Designing an antibody against a Rieske ferredoxin

An arginine stands out among the many aspartates and glutamates at this site on our target, a Rieske family ferredoxin from Pseudomonadota. What should an antibody Fv offer such a surface? Every structure and outcome here is a computed prediction, and none comes from an assay.

The target: MTDWIDVCEFDAIDDEDVRRFDHADKTYAIYRYEDKVYATDGLCTHEKIHLGDGLVMEHVIECPKHNGRFDIRDGRALGAPVCVNLRTWPARVHEGRVQLQPEES

The starting antibody: VH: EVQLVESGGGLVQPGGSLRLSCAASGFLFGFYKMHWVRQAPGQGLEWVAYIRPGNGSTSYADSVKGRFTISADTSKNTAYLQMNSLRAEDTAVYYCARIIPHGKVPNPSDAFDYWGQGTLVTVSS VL: DIQMTQSPSSLSASVGDRVTITCRASQSISSYLAWYQQKPGKAPKLLIYSTSTLQSGVPSRFSGSRSGTDFTLTISSLQPEDFATYYCQQKDYSLNTYTFGQGTKVEIK

Predicted structure:
């Protein structure tokens, strides 16, 4: 069983919003749409811009640099200029808390 | 070169309406939550509302719900505050402000890093 | 809802003094606390965010700290330009609203 780590309260992430989360020398982006949360690598694969500065609309995260778009559910690049998918990580809401299964050492 | 410029303040009678504007420049307008914060004469700061222009999400303080509406026009990089059913207690300097970018810190910061100079609204008979 | 109570509401101090302002939350919060400086006729200026992180361009004599529900802004050696009103601010996560303390006015003795 991979450990779930605590991120924040669910309400601390607004609907259609994203926050940066750093753990063990790695940075993540944690997204919310409706009553669910998702997690990807924090940095856009096209440019080293943190997706915490991006725009969430439904299941799409738009990077502020060159407007690259990804699906937050599976990390899929949705067209130019981005062509490399984001890695995703398990994320959940458990008893009002956002939890993440991060990269293992 | 982030700039926020408020306009539209003035004198209005109780029960009247007024629309404030916040013209933004120097950043990607649709990507930032834009806020209104007011300050009654000689009093402290009171948060009013926000909008995220790119997706239209909003929130309001209880004191203004049902009377005030925040909106944005991304083609003009401008946020608006429509104020209806104005009361004497709405008299204040109204500032627009933006939230510090979420990607700049390891955890989200909900602090206002840039403010306009404010526009005065006076509600008086 | 969460209330933020600042103390003192005003204080008088001399240039060079160490000044401490406290902001107390009415209940335990895990949100980030910010501190602002405001001079008469001017918009507020962000000093500190995330409880203790200094905003770019703010002098190092300003610092922030936390003990339980008490948050503290400290000015290690007060300067003439530091006479102003100071506000704390946090986000109420459950209401998705923002709350300021009532302010602390720092005056020249």
């Amino acid at each position: 069983m991979t450990d779930w780590i605590d991120v924040c309260e669910f309400d601390a992430i607004d609907d259609e919003d994203v926050r940066r989360f750093d753990h063990a020398d790695k940075t993540y982006a944690i997204y919310r749409y409706e009553d669910k949360v998702y997690a990807t690598d924090g940095l856009c694969t096209h440019e080293k811009i943190h997706l915490g500065d991006g725009l969430v609309m439904e299941h799409v995260i738009e990077c502020p640099k060159h407007n690259g778009r990804f699906d937050i559910r599976d990390g899929r690049a949705l067209g130019a200029p981005v062509c490399v998918n984001l890695r995703t990580w398990p994320a959940r809401v458990h008893e009002g808390r956002v939890q993440l299964q991060p990269e293992e050492s | 070169e982030v700039q926020l410029v408020e306009s539209g303040g003035g004198l209005v009678q109780p029960g009247g309406s007024l629309r404030l504007s916040c013209a933004a420049s120097g950043f990607l307008f649709g990507f930032y939550k834009m806020h209104w914060v007011r300050q009654a004469p000689g009093q402290g700061l009171e948060w009013v509302a926000y909008i995220r222009p790119g997706n239209g999400s909003t929130s309001y303080a209880d004191s203004v719900k049902g009377r005030f509406t925040i909106s944005a026009d991304t083609s003009k990089n401008t946020a608006y505050l429509q104020m209806n059913s104005l009361r004497a207690e709405d008299t204040a300097v109204y500032y627009c402000a933006r939230i510090i970018p979420h990607g700049k810190v390891p955890n989200p910061s909900d602090a206002f890093d840039y403010w306009g100079q404010g526009t005065l609204v006076t509600v008086s008979s | 809802d969460i209330q933020m109570t600042q103390s003192p509401s005003s204080l008088s101090a001399s240039v060079g003094d160490r000044v401490t302002i406290t902001c107390r939350a009415s209940q335990s919060i895990s949100s980030y606390l910010a501190w602002y400086q405001q001079k008469p006729g001017k918009a507020p200026k962000l000093l500190i965010y995330s409880t203790s992180t200094l905003q770019s361009g703010v002098p190092s004599r300003f610092s922030g700290s936390r003990s339980g529900t008490d948050f503290t802004l400290t000015i290690s050696s007060l300067q003439p330009e530091d006479f102003a009103t100071y506000y704390c601010q946090q986000k109420d996560y459950s209401l998705n609203t923002y709350t300021f303390g009532q302010g602390t006015k720092v005056e020249i003795k």

Numbering runs sequentially along each chain, without an antibody numbering scheme. Residues marked heavy or light are the binder's, and all others are the target's. Each round makes substitutions in the parent sequence, the best design so far.

1. Heavy Phe31, in CDR-H1, rests against target Gly54, Leu55, Glu62, Cys63 and Pro64, while light Ser30 grazes Glu9 and light Ser94 grazes Asp11. Does heavy F31L + light S30R + light S94N weaken the interaction? Yes, the predicted interaction is far weaker. Leucine holds only Leu55 and Pro64, and the light chain replacements remain marginal. Losing the ring's fit is the likeliest cause, though it is not tested alone.

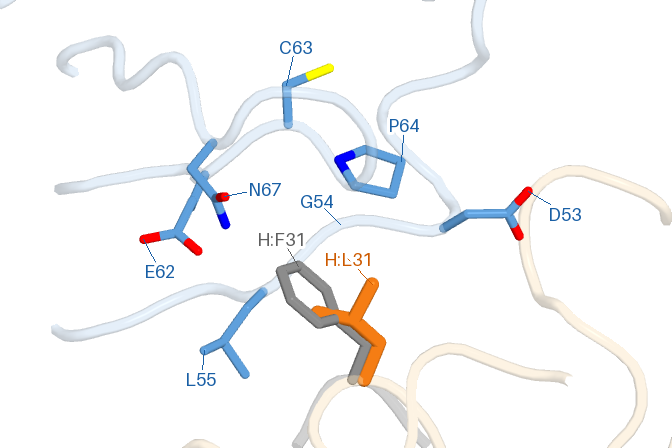
Heavy F31L beside target Gly54, Leu55, Glu62 and Pro64, with the old side chain gray, the new one orange and target residues blue. Dashes in these pictures mark polar contacts in a single prediction; some don't hold up in repeat predictions, and the text doesn't count them.

2. Heavy Lys33 forms salt bridges with target Asp14 and Asp17, and heavy Tyr50 just reaches Asp14. How does heavy K33R + Y50F change affinity? It is predicted to lower it. Arginine keeps the bridges but lies near the like charge of Arg19, while phenylalanine makes no lasting contact. Packing on Glu62 and Leu55 also thins, so either substitution may be disturbing the wider fit.

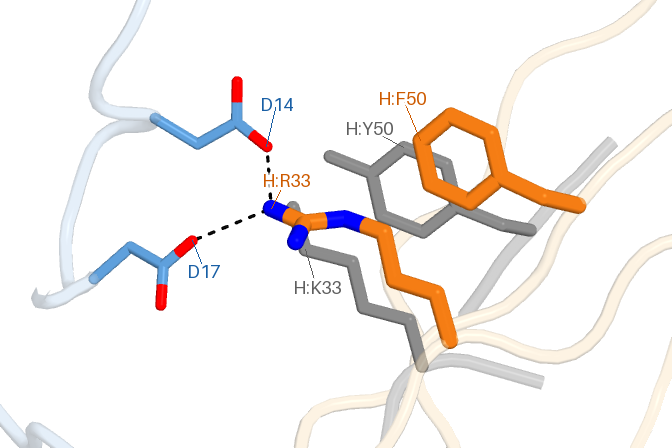
Heavy K33R + Y50F with target Asp14 and Asp17.

3. In CDR-H3, heavy His102 hydrogen-bonds to the target's Val18 backbone and lies against Gly52. The backbone of heavy Gly103 bonds to Arg20 and Asp53, and heavy Asn107 skims Arg19, Arg20 and Phe21. Is heavy H102R + G103S + N107G harmful or helpful to the complex? Helpful, as modelled, and this becomes the parent sequence. Arginine bridges to Asp17 despite lying close to Arg19, serine adds a hydrogen bond to Asp53, and glycine pairs backbone to backbone with Arg20. Nearby loop residues gain contacts too, suggesting a better seated loop, though no single substitution can take the credit.

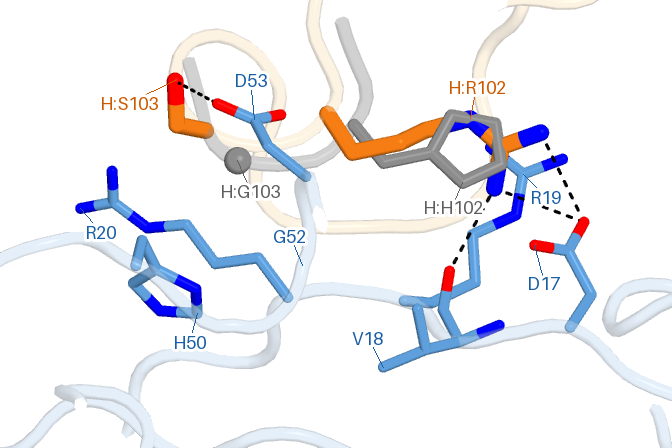
Heavy H102R + G103S among target Asp17, Val18, Arg19, Arg20 and Asp53.

4. Heavy Asn55 bonds to the backbone of target Glu16 and Val56 and leans on Leu55, heavy Arg102 bridges to Asp17, and heavy Pro108 sits against Ala12. Does heavy N55T + R102H + P108G make the binder stickier? No, it is computed to be much less sticky. Histidine gives up the bridge but bonds to Val18, Gly52 and Arg19. Threonine and glycine hardly reach the target, which plausibly explains the loss.

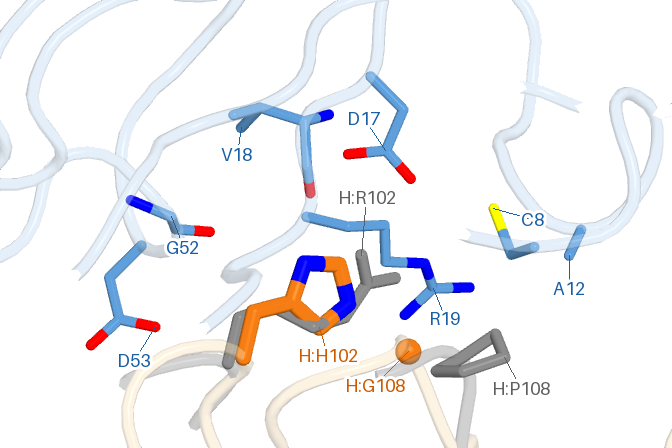
Heavy R102H + P108G with target Ala12, Asp17, Val18, Arg19 and Gly52.

5. Heavy Ser103 bonds to target Arg20 and Asp53, and heavy Gly107 to the Arg20 backbone. If heavy S103G + G107I were built, would it beat the parent sequence? Probably not; it is predicted to fall far short. The variant cannot be placed on the target with confidence, so there are no new contacts to explain why.

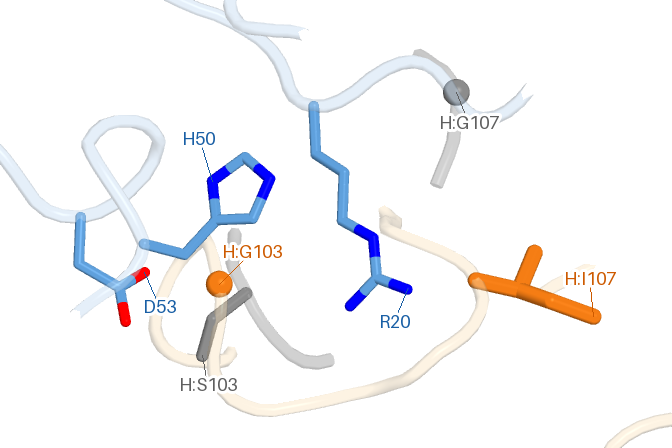
Heavy S103G + G107I laid onto the parent sequence's pose, beside target Arg20, His50 and Asp53.

6. Heavy Ser57, in CDR-H2, has no consistent partner on the target. Does heavy S57R weaken the interaction? No, the modelled interaction tightens, and we carry the substitution forward. Arginine lies along Asp15 and Glu16 and forms salt bridges with them. As the only change, it earns the credit, probably because a longer polar side chain reaches acids that serine cannot.

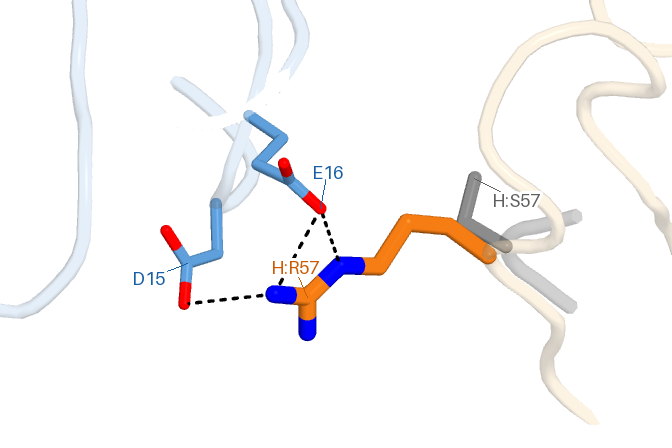
Heavy S57R with target Asp15 and Glu16.

7. Heavy Leu28 rests on target Pro64, and heavy Arg57 now pairs with Asp15 and Glu16. How does heavy L28V + R57H change affinity? Predicted affinity is about unchanged, so the parent sequence stays. Valine scarcely reaches Pro64, while histidine still lies against the acids and hydrogen-bonds to Glu16. Polar contact here may matter more than a full positive charge.

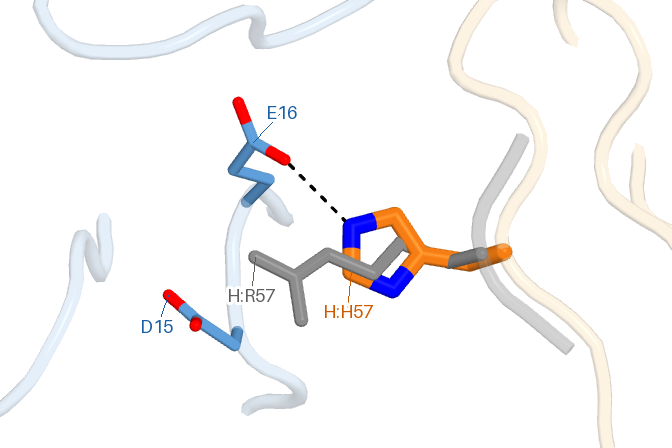
Heavy R57H with target Asp15 and Glu16.

8. Heavy Tyr50 grazes target Asp14, and heavy Pro101 grazes Asp53. Is heavy Y50R + P101M harmful or helpful? Very harmful, by prediction. Arginine gains a salt bridge to Asp14 and methionine settles against Asp53, but elsewhere CDR-H3 loses contacts with Gly52, Arg20 and Arg19. Removing the proline may unsettle the loop, or the arginine may shift its neighbours.

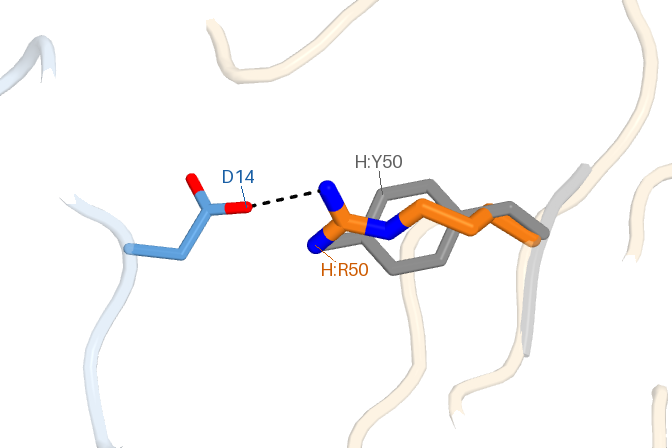
Heavy Y50R beside target Asp14.

9. Heavy Val105 brushes target Arg20, whose backbone bonds to heavy Gly107. Does heavy V105Q + G107I make the binder stickier? No, we expect it to be about equally sticky, and it is not kept. Neither new residue holds a contact, and heavy Arg102 draws away from Arg19 and Gly52. Relief of charge repulsion may offset the lost contacts.

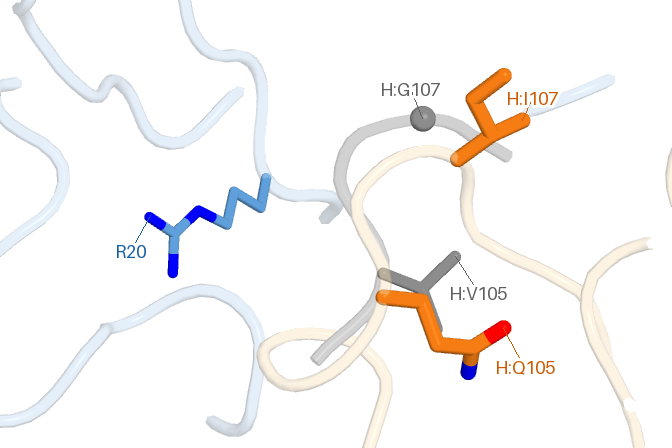
Heavy V105Q + G107I near target Arg20.

10. Light Asn96, in CDR-L3, only just meets target Asp14. Assuming light N96K were built, would it beat the parent sequence? Probably not; its computed binding falls short. Lysine bridges to Asp14 and bonds to the Asp11 backbone, but it also approaches target Arg32. That repulsion may outweigh the gain, especially since Asp14 already has positive partners.

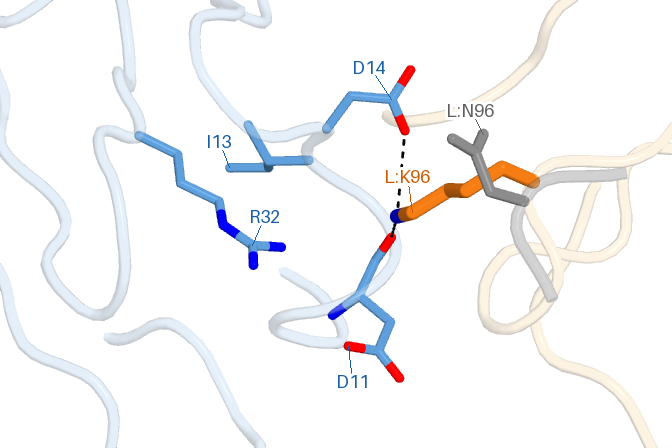
Light N96K among target Asp11, Ile13, Asp14 and Arg32.

11. Heavy Arg102 bridges to target Asp17 while pressing against Arg19 and Gly52, and light Ser31 has no regular contact. Does heavy R102H + light S31L weaken the interaction? No, it tightens in the prediction, and both substitutions join the parent sequence. Histidine hydrogen-bonds to Arg19 and to the backbone of Val18 and Gly52, while leucine stays off the target. Trading repulsion for a hydrogen bond is the likely benefit, although the pair is not separated. This also points suspicion at the other substitutions in round 4.

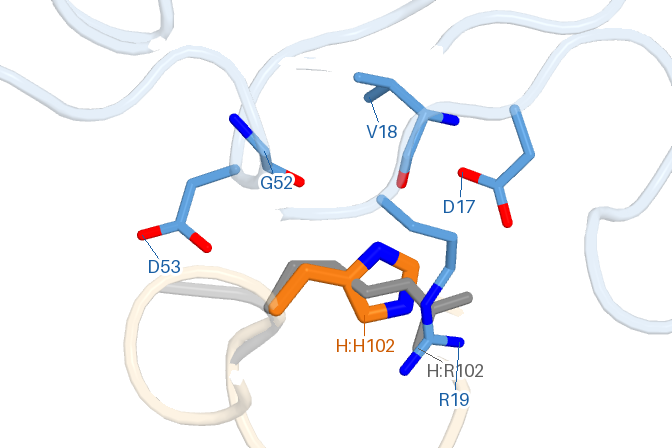
Heavy R102H among target Asp17, Val18, Arg19, Gly52 and Asp53.

12. Heavy Phe31 covers target Gly54, Leu55, Glu62 and Pro64, and heavy Asn55 bonds to the backbone of Glu16 and Val56. How does heavy F31Y + N55K change affinity? It lowers the modelled affinity. Tyrosine adds hydrogen bonds to Glu62 and Asn67, and lysine bridges to Glu16, but the asparagine's backbone bonds disappear. Those may be worth more than the new contacts, which would agree with round 4.

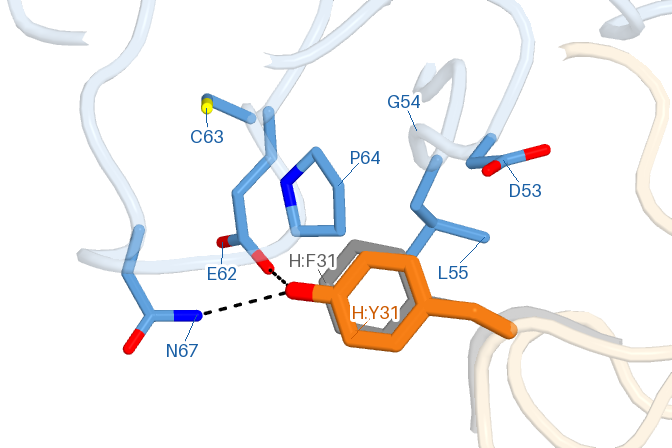
Heavy F31Y with target Gly54, Leu55, Glu62, Pro64 and Asn67.

13. Heavy Phe31 occupies that same patch, heavy Tyr32 skims target Asp53, and heavy Ser103 bonds to Asp53 and Arg20 while touching His50. Is heavy F31W + Y32K + S103R harmful or helpful? It is predicted to be strongly harmful. Tryptophan extends to Cys63, lysine remains peripheral, and arginine bridges to Asp53. However, heavy Arg52 leaves Leu55 and heavy Asn55 loses its bond to Val56, so the added bulk may be displacing CDR-H2.

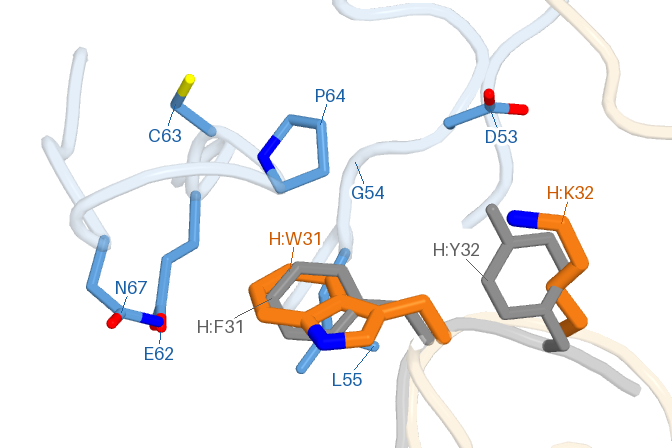
Heavy F31W + Y32K with target Asp53, Leu55, Glu62, Cys63 and Pro64.

14. Heavy Lys33 currently forms a salt bridge with target Asp14. Does heavy K33R alone make the binder stickier? No, less sticky, as computed. Arginine bridges to Asp17 as well as Asp14, yet heavy Arg52 slips off Leu55 and heavy His102 loses its bond to the Gly52 backbone. Since the charge is unchanged, the broader tip of arginine probably fits less well.

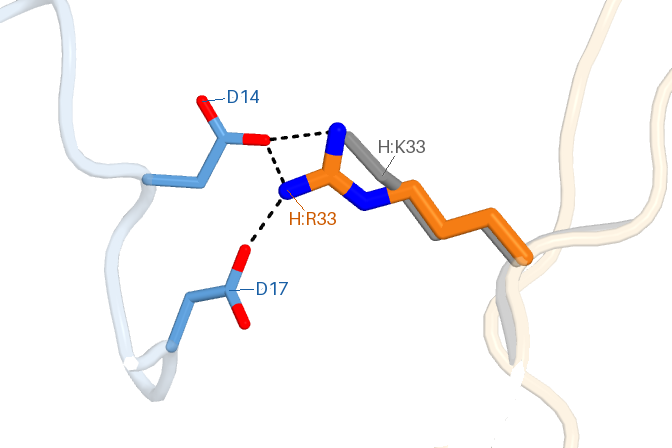
Heavy K33R with target Asp14 and Asp17.

15. Heavy Ser103 touches target His50 and hydrogen-bonds to Asp53, while heavy Pro108 nestles against Cys8 and Ala12. If we built heavy S103G + P108F, would it beat the parent sequence? Probably not; we expect weaker binding. Phenylalanine reaches further, to Ile13 and Arg19, but glycine keeps only its backbone bonds. Heavy His102 lets go of Gly52, and heavy Lys33 and light Lys91 end up near Arg19. Either substitution could be shifting the loop.

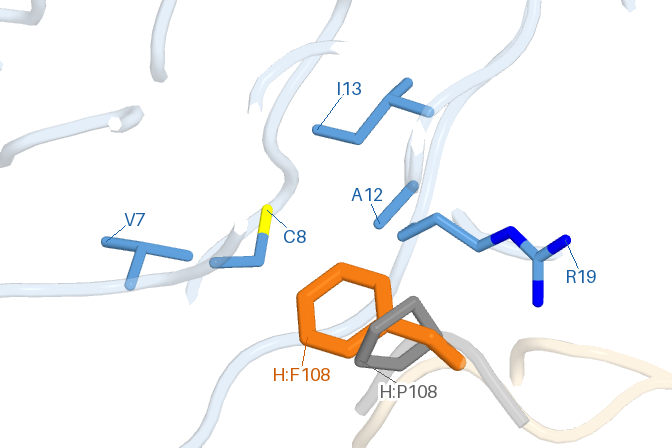
Heavy P108F among target Val7, Cys8, Ala12, Ile13 and Arg19.

16. Heavy Phe31 lies on the patch around target Leu55, heavy Pro106 on Arg20 and Asp22, and light Tyr93 on Asp11 and Ala12. Does heavy F31Q + heavy P106Q + light Y93M weaken the interaction? Yes, the prediction is weaker. Heavy Gln106 bonds to Asp22, and light Met93 adds Glu9 to the tyrosine's partners, but heavy Gln31 meets only Asp53 and Gly54. Giving up nonpolar contact with Leu55 and Pro64 is a plausible cause, among several changes.

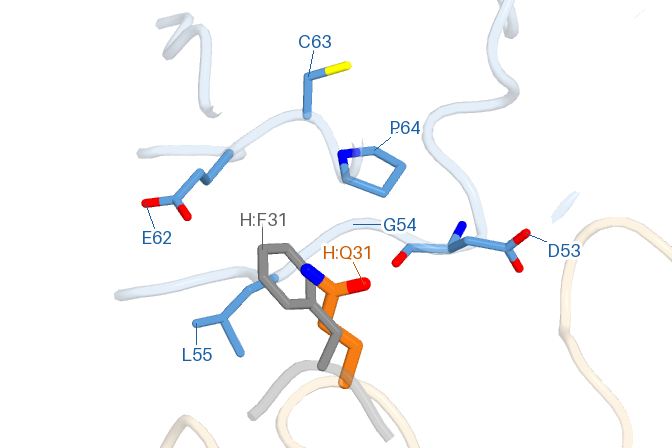
Heavy F31Q with target Asp53, Gly54, Leu55 and Pro64.

17. Heavy Ser103 has target Arg20, His50 and Asp53 as partners. How does heavy S103H change affinity? It leaves predicted affinity about where it is, so serine stays. Histidine preserves those contacts, including the hydrogen bond to Asp53, and also rests against that aspartate. The two side chains apparently do the same job.

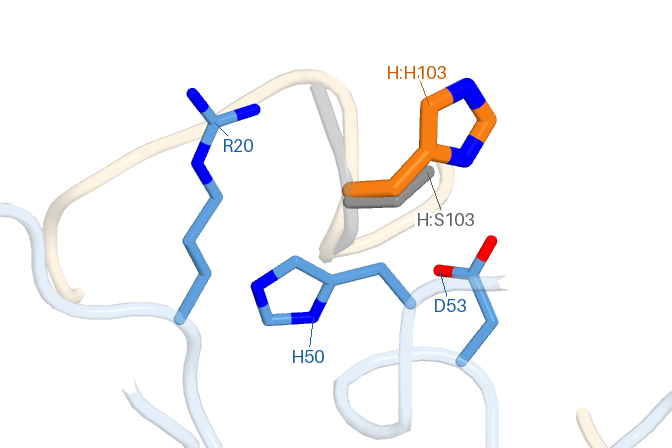
Heavy S103H with target Arg20, His50 and Asp53.

18. Heavy Tyr50 now hydrogen-bonds to target Asp14, and the backbone of heavy Ser109 bonds to Arg19. Is heavy Y50R + S109I harmful or helpful? Harmful, in the modelled complex. Isoleucine keeps the backbone bond and arginine bridges to Asp14, but heavy Lys33 comes near Arg19, and contacts elsewhere with Glu62, Leu55 and Arg19 drop away. Together with round 8, this suggests that the extra charge crowds the area, though heavy Y50R is never tested alone.

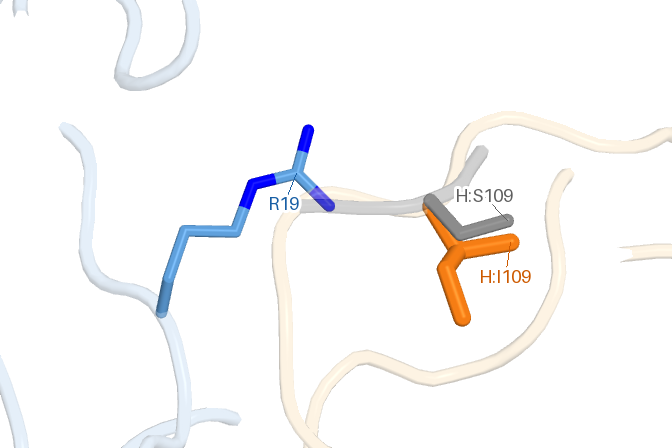
Heavy S109I beside target Arg19.

The best design comes from round 11 and is predicted to bind far better than the start. It carries heavy S57R + G103S + N107G and light S31L, with heavy His102 restored.

Its sequence: VH: EVQLVESGGGLVQPGGSLRLSCAASGFLFGFYKMHWVRQAPGQGLEWVAYIRPGNGRTSYADSVKGRFTISADTSKNTAYLQMNSLRAEDTAVYYCARIIPHSKVPGPSDAFDYWGQGTLVTVSS VL: DIQMTQSPSSLSASVGDRVTITCRASQSISLYLAWYQQKPGKAPKLLIYSTSTLQSGVPSRFSGSRSGTDFTLTISSLQPEDFATYYCQQKDYSLNTYTFGQGTKVEIK

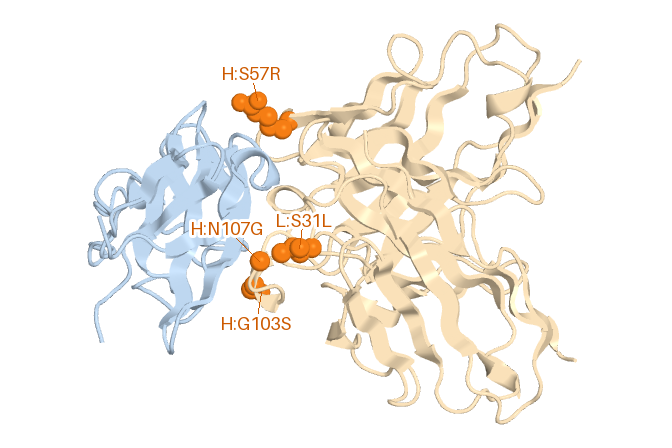
The whole final complex, with the target pale blue, the binder pale orange and side chains that differ from the start as orange spheres.

So what does this target want? Along its acidic stretch, the predictions favor heavy Lys33, heavy Tyr50 and light Lys91 around Asp14, heavy Arg52 at Asp17, and arginine or histidine at heavy position 57 to reach Asp15 and Glu16. On the patch around Leu55 and Pro64 they favor heavy Phe31, with heavy Asn55 bonding to the backbone nearby. Every variant replacing either fares worse, though always alongside other substitutions.

Around Arg19, Arg20 and Asp53, they favor a CDR-H3 held by hydrogen bonds: histidine at heavy position 102, serine or histidine at heavy 103, and backbone contacts further along, with heavy Pro106 and heavy Pro108 supplying the packing.

They disfavor arginine at heavy position 33, further positive charge around Asp14 or beside the target's own arginines, and probably glycine at heavy 103. Above all, they count against a new salt bridge that comes at the cost of the packing and backbone bonds already in place.